The surface that this nanobody covered on its target, a coil containing protein from unclassified Caudoviricetes, consisted mostly of β-strands, together with a few loop residues and the C-terminal tail. It offered hydrophobic side chains for packing, backbone groups for hydrogen bonding and a scattering of charges.

Target sequence: MKTPNELRIDLAKSQRMKKTQEKWLHFCKRLEDAGCWNEKTEHEGCKIGDSVNFVESKSTSGGCISFSQRKGIAFAFGENNMVVMYRGEMKRIALGA

Starting nanobody: EVQLVESGGGLVQPGGSLTLSCAASGFTLDSQDVAWYRQAPGKKRELVAGILSDGGTKYMDSVKGRFTISRDNAKNSVYLQMNSLRAEDTAVYYCATYVVRRNQPLAVWGQGTLVTVSS

The predicted pose of the binder on its target:
Amino acid sequence: MKTPNELRIDLAKSQRMKKTQEKWLHFCKRLEDAGCWNEKTEHEGCKIGDSVNFVESKSTSGGCISFSQRKGIAFAFGENNMVVMYRGEMKRIALGA
Amino acid sequence: EVQLVESGGGLVQPGGSLTLSCAASGFTLDSQDVAWYRQAPGKKRELVAGILSDGGTKYMDSVKGRFTISRDNAKNSVYLQMNSLRAEDTAVYYCATYVVRRNQPLAVWGQGTLVTVSS
């Protein structure tokens, strides 16, 4: 049975990760070194590597905040949050009940 | 269960100040974009201010220079400091954020706290 980090490393070899592979593997190494995540491979059917829709907030030219739905890749699951990879960046997002 | 709870509303005279609090339970706010909205009687809910996960802040034009949004991770809370209050600031104020459930975004709203600005 593969560890969560072994699953992430396997995923890095896929075509989906071609452009972001270096950053993905860098984050895998950081997680391995840290050893501090209470890691699951999934949460409520969402698994490492799955597409995740989330909301990104941006400021607009009118001084307002806009909210846009974005799609990233599930990277890690903690007790009350998850980490999503989006455009080569890690986004830490709270999990709903 | 995930919750947001607003507090700190009340009756205040024009020119006065209030601090609103938005406390989270069941999740942490330290990585969240959090927004304050308000709804005056007979009007649509409008965005007032936001604090982004990177610490950036934004404000609607009518409150710039008067309102300040801030985050206190130790208390798992976001605050809206409201100064130089005007009658038009009278509204129910709500905080909100987005979480993820089953790979989909889900809005979490507080119950609201009433701010009344009246002489």

Residues are numbered sequentially along each chain, without an antibody numbering scheme. All structures and outcomes came from computational prediction of the complex, and none was measured. Each step was compared with the reference, meaning the best design up to that point.

## Step 1: V100T

The binder's Val100, in CDR3, lay against target Val52, Phe54, Met82 and Ile93, while its backbone hydrogen-bonded to those of Ala94 and Gly96. The V100T variant showed far poorer predicted binding and was set aside.

No reliable arrangement of the complex emerged. Threonine has nearly the shape of valine but carries a hydroxyl in place of a methyl group, so the likely cost was burying a polar group among hydrophobic side chains.

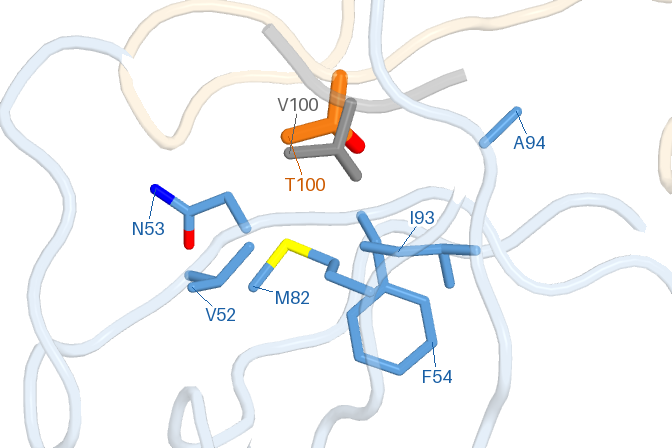
V100T, with the old side chain in gray, the new one in orange and target residues, including Val52, Phe54, Met82 and Ile93, in blue. Only one of the repeated predictions is pictured each time, with dashes for its possible hydrogen bonds; only those that persist from model to model count as bonds in the text.

## Step 2: D33E/Y98D

Asp33 in CDR1 touched target Ser57 and hydrogen-bonded to both its side chain and its backbone, and Tyr98 in CDR3 rested on target Val55. Given D33E/Y98D, modelled binding dropped sharply, and the reference stayed as it was.

The binder could not be placed with confidence. A longer acid may have overshot Ser57, and a carboxylate is a poor partner for valine, but the two effects could not be separated.

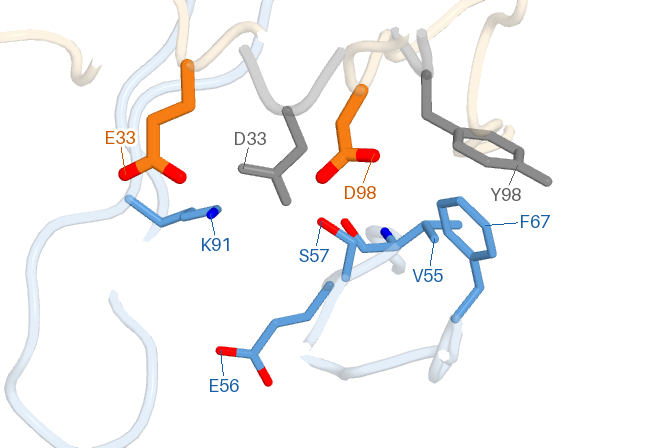
D33E and Y98D, shown with target Val55, Glu56, Ser57, Phe67 and Lys91.

## Step 3: L52F

Leu52 in CDR2 contacted only Ser57 of the target. As for the L52F variant, it was predicted to bind better, and it became the reference.

The phenylalanine kept the Ser57 contact and also reached target Lys58, Ser59 and Ile65. A broad, flat ring probably covered this stretch of strand more fully than leucine could, outweighing the loss of the hydrogen bond from binder Asp33 to the Ser57 backbone.

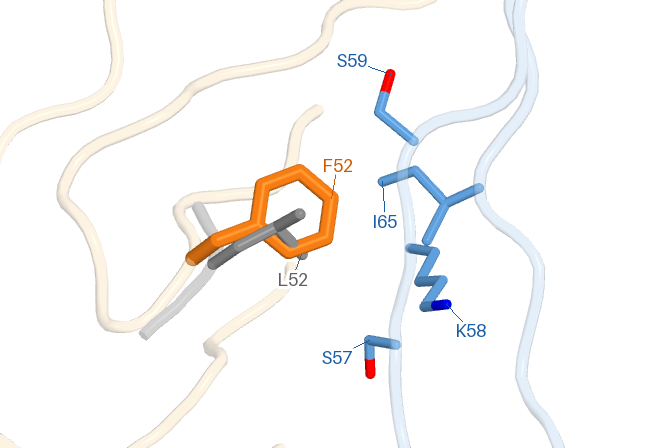
L52F, shown with target Ser57, Lys58, Ser59 and Ile65.

## Step 4: F27L/Y98I

Two aromatic residues of the binder became aliphatic: Phe27 in CDR1, which lay against target Ala94, and Tyr98, which lay against target Val55. Predicted affinity for F27L/Y98I went down steeply, and neither change was kept.

The modelled complex was too uncertain for its contacts to be read. Both replacements were hydrophobic, which suggested that size or shape also mattered at one or both positions.

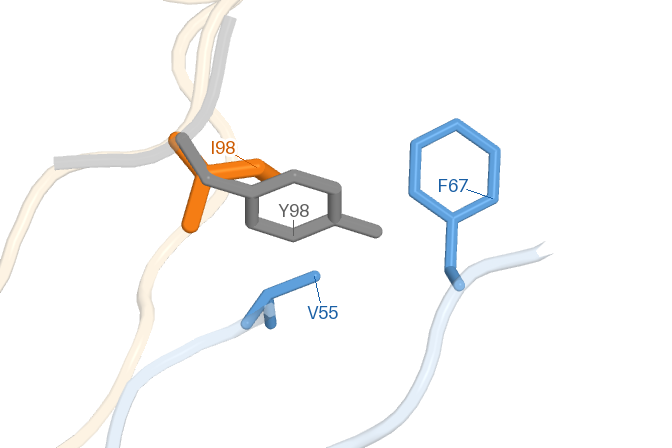
Y98I, shown with target Val55 and Phe67.

## Step 5: R101G

Arg101 in CDR3 formed a salt bridge with target Glu44, lay along Gly96 and Ala97, and hydrogen-bonded to the Ala97 backbone. Computed affinity following R101G turned out lower, so the arginine stayed.

Gly101 made a backbone hydrogen bond to target His43, and binder Arg102 took over the salt bridge, while binder Val100 lost touch with target Phe54. Replacing the charge pair was apparently not enough, perhaps because Arg101 also held the target's tail.

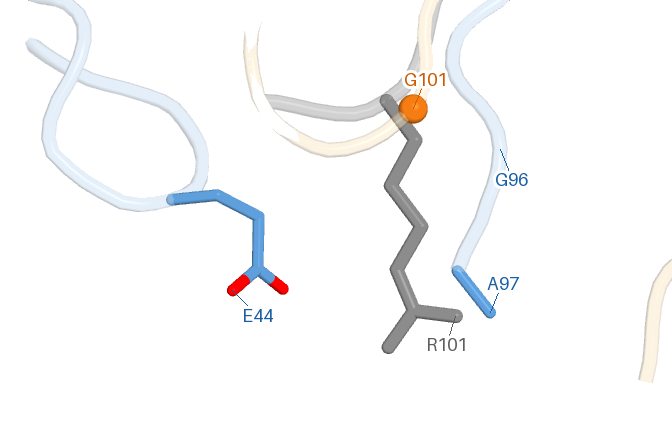
R101G, shown with target Glu44, Gly96 and Ala97.

## Step 6: Q104L

Gln104 in CDR3 made a hydrogen bond to target Asn53. Here Q104L greatly lowered predicted binding and was discarded.

Leucine still sat against Asn53, but its side chain can neither donate nor accept a hydrogen bond. The target's amide probably needed a polar partner, for which similar bulk was no substitute.

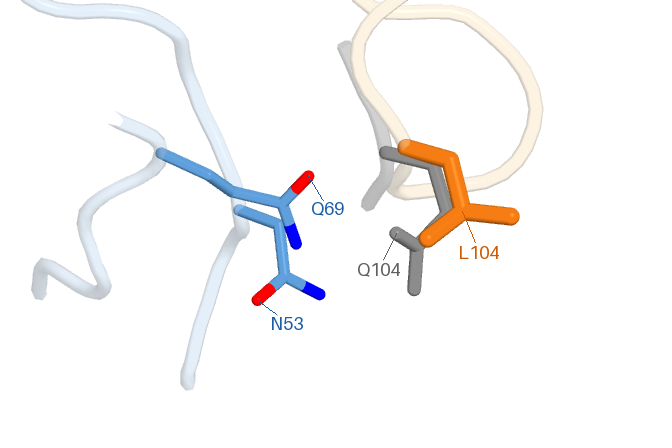
Q104L, shown with target Asn53 and Gln69.

## Step 7: G26F/R102G

Gly26 in CDR1 only grazed target Asn80, and Arg102 in CDR3 had similarly faint contact with target Glu44. The G26F/R102G variant showed better predicted binding, and both changes joined L52F in the reference.

Phe26 found no consistent partner on the target, and Gly102 merely brushed His43, Glu44 and Cys46. These contacts did not explain the gain, and this step alone could not assign it to either change.

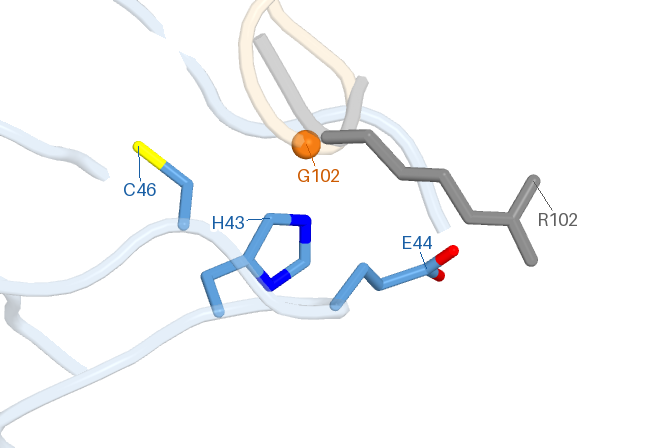
R102G, shown with target His43, Glu44 and Cys46.

## Step 8: F27S

In the new reference, binder Phe27 made only light contact with target Ala94 and Leu95. Given F27S, modelled binding stayed about level, and the reference kept its phenylalanine.

Ser27 hydrogen-bonded to the backbone of target Asn80. Binder Lys58 also gained a hydrogen bond to target Ser59, while binder Val2 came away from target Gly96. Either these shifts balanced out or the ring contributed little in this design.

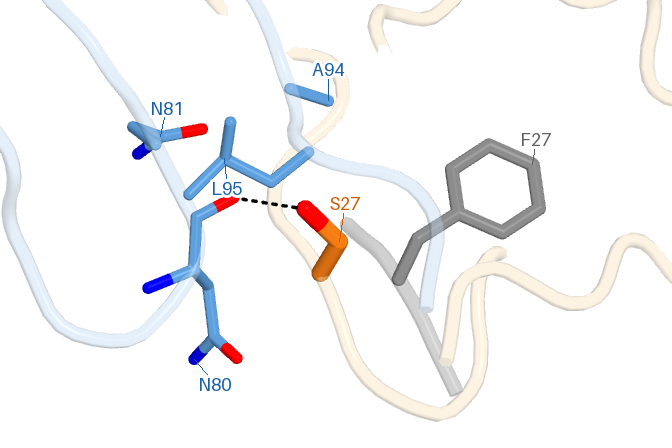
F27S, shown with target Asn80, Asn81, Ala94 and Leu95.

## Step 9: S31D

Ser31 in CDR1 sat against target Arg92. The S31D variant was predicted to bind worse and was not carried forward.

Asp31 kept that contact and added a salt bridge to Arg92, but the bridge between binder Arg101 and target Glu44 disappeared. A charged group must shed water to pair up, and this one also sat next to the binder's acidic Asp30, so the new pair may have cost more than it returned.

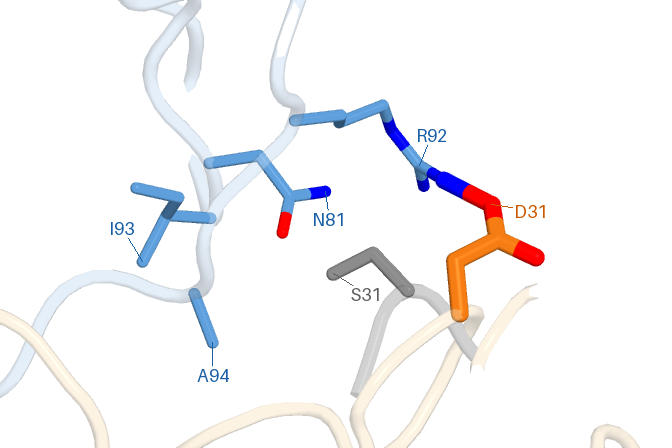
S31D, shown with target Asn81, Arg92, Ile93 and Ala94.

## Step 10: N103G

Asn103 in CDR3 leaned on target Cys46 and shared a backbone hydrogen bond with target Asn53. Predicted affinity for N103G went up, making this variant the reference.

Glycine gave up the Cys46 contact but kept the backbone bond. Hydrogen bonds also appeared from binder Thr28 to target Asn81 and from binder Lys58 to target Ser59. Glycine allows backbone angles that strain other residues, which may have let the loop, and with it the whole binder, settle more comfortably.

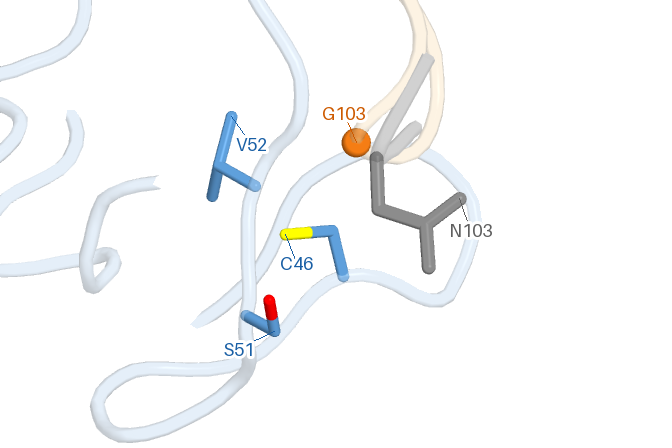
N103G, shown with target Cys46, Ser51 and Val52.

## Step 11: F27H/Y98S

Binder Phe27 still skimmed target Ala94 and Leu95, whereas binder Tyr98 now rested on both Val55 and Phe67 of the target. Computed affinity following F27H/Y98S turned out much lower, and the pair was dropped.

The prediction gave no trustworthy placement of the binder. Because position 27 had tolerated serine, losing the tyrosine ring from its hydrophobic patch was the likelier cause, although histidine was not tested alone.

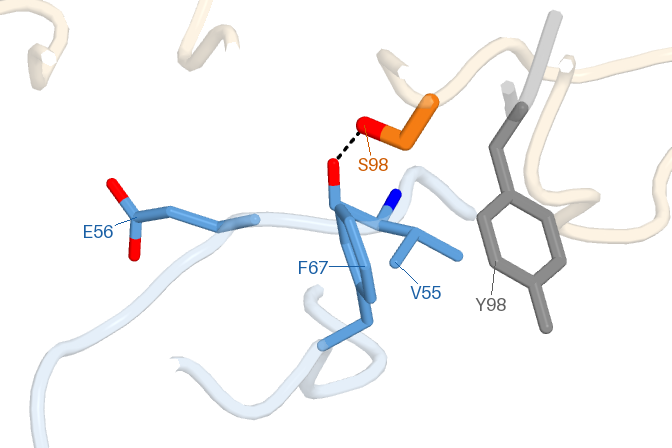
Y98S, shown with target Val55, Glu56 and Phe67.

## Step 12: V100T/G103A

Binder Val100 was nestled against target Phe54, Met82 and Ile93, with backbone bonds to Ala94 and Gly96, and binder Gly103 bonded to the backbone of target Asn53. Here V100T/G103A lowered predicted binding by a wide margin, and the reference stood.

These backbone bonds survived, and Ala103 touched target Cys46, but Thr100 lost Phe54. Binder Val99 also left target Leu95, and the hydrogen bonds gained in step 10 vanished. V100T had been very costly alone, so its hydroxyl could account for the result, leaving the effect of alanine unknown.

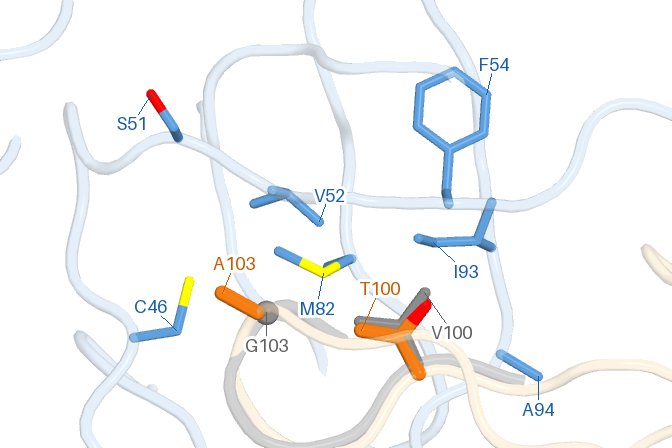
V100T and G103A, shown with target residues including Cys46, Phe54, Met82 and Ile93.

## Step 13: F26G

Binder Phe26, which had no lasting contact with the target, was returned to glycine. The F26G variant showed poorer predicted binding, so phenylalanine was retained.

Gly26 grazed target Asn80, and binder Thr28 lost its hydrogen bond to target Asn81. This reversal isolated one change from step 7 and indicated that Phe26 helped, at least in this background. Its effect was presumably indirect, perhaps through restraining CDR1.

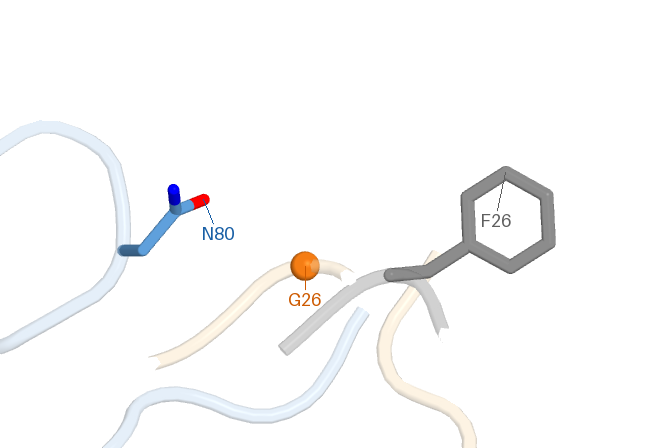
F26G, shown with target Asn80.

## Step 14: F52D

Binder Phe52 spanned target Ser57, Lys58, Ser59 and Ile65. Given F52D, modelled binding dropped, and the ring stayed in the reference.

Aspartate scarcely reached Ser57, and binder Thr28 again lost its bond to target Asn81. Binder Asp33 regained its bond to the Ser57 backbone, and binder Ala35 and Arg101 picked up target Phe67 and His43, respectively, without making up the difference. With both leucine and aspartate ranking below phenylalanine, broad nonpolar coverage seemed to be what counted.

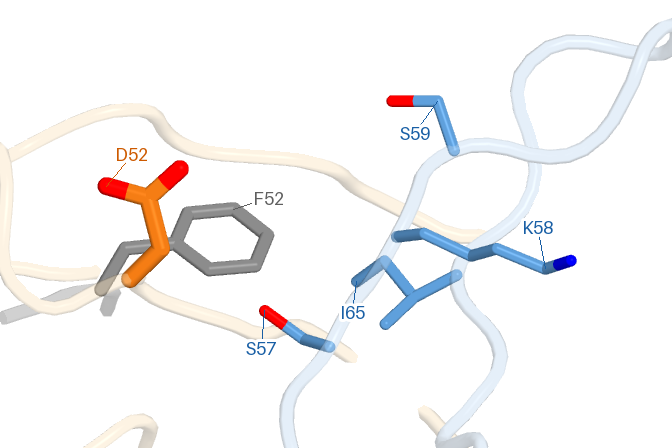
F52D, shown with target Ser57, Lys58, Ser59 and Ile65.

## Step 15: Y98W

Binder Tyr98, lying on target Val55 and Phe67, was exchanged for a larger aromatic residue. The Y98W variant was predicted to bind less well and was set aside.

Tryptophan kept only Val55, while binder Tyr37 took up Phe67. Binder Pro105 lost target Gln69, and the bond from binder Thr28 to target Asn81 broke. The bulkier ring probably shifted the binder. Alongside the paired changes at this position, that suggested a site fitted to tyrosine's size and shape.

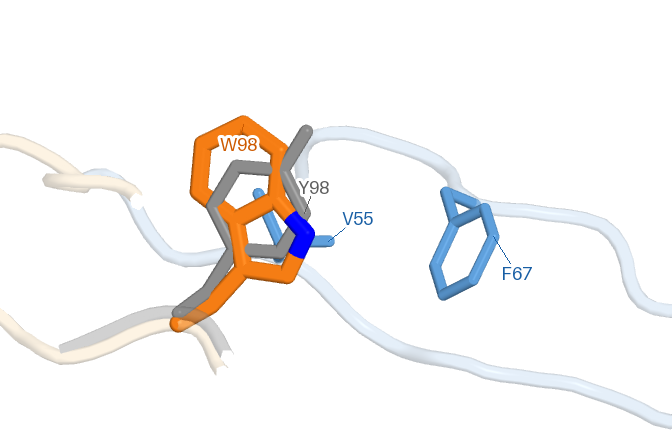
Y98W, shown with target Val55 and Phe67.

## Step 16: S31K

Binder Ser31, still against target Arg92, was changed to lysine. Computed affinity following S31K turned out lower, and serine remained.

Lys31 made only slight contact with Arg92. The hydrogen bonds gained in step 10 were lost, although binder Asp33 recovered its bond to the backbone of target Ser57. Like charges may have repelled, but since aspartate had also fared worse, the simpler inference was a preference for a small, neutral residue.

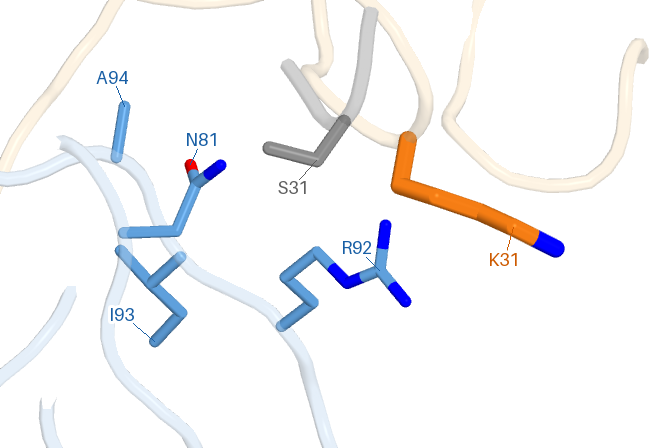
S31K, shown with target Asn81, Arg92, Ile93 and Ala94.

## The final design

The best design was the reference from step 10, carrying G26F/L52F/R102G/N103G. It was predicted to bind far better than the start, with moderate confidence in the modelled interface.

Final sequence: EVQLVESGGGLVQPGGSLTLSCAASFFTLDSQDVAWYRQAPGKKRELVAGIFSDGGTKYMDSVKGRFTISRDNAKNSVYLQMNSLRAEDTAVYYCATYVVRGGQPLAVWGQGTLVTVSS

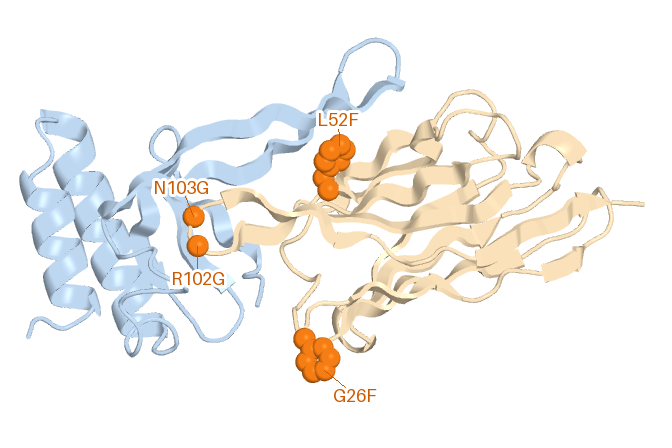
The whole final complex, with the target in pale blue, the binder in pale orange and the side chains that differ from the start as orange spheres.

## What the target wanted

The predictions favored a binder anchored through CDR3. Val100 supplied a nonpolar side chain for target Phe54, Met82 and Ile93, Tyr98 a ring for target Val55 and Phe67, and Gln104 a hydrogen-bonding partner for target Asn53. The long Arg101 lay against target Glu44 and the tail, and glycine was preferred to asparagine at binder position 103, where the backbone made the bond. Outside CDR3, the predictions favored an aromatic ring at 52, a small neutral residue at 31 and phenylalanine over glycine at 26, while 27 tolerated serine.

They disfavored polar groups at binder positions 52 and 100, either charge at 31, leucine at 104, removal of the Arg101 side chain and enlargement of Tyr98.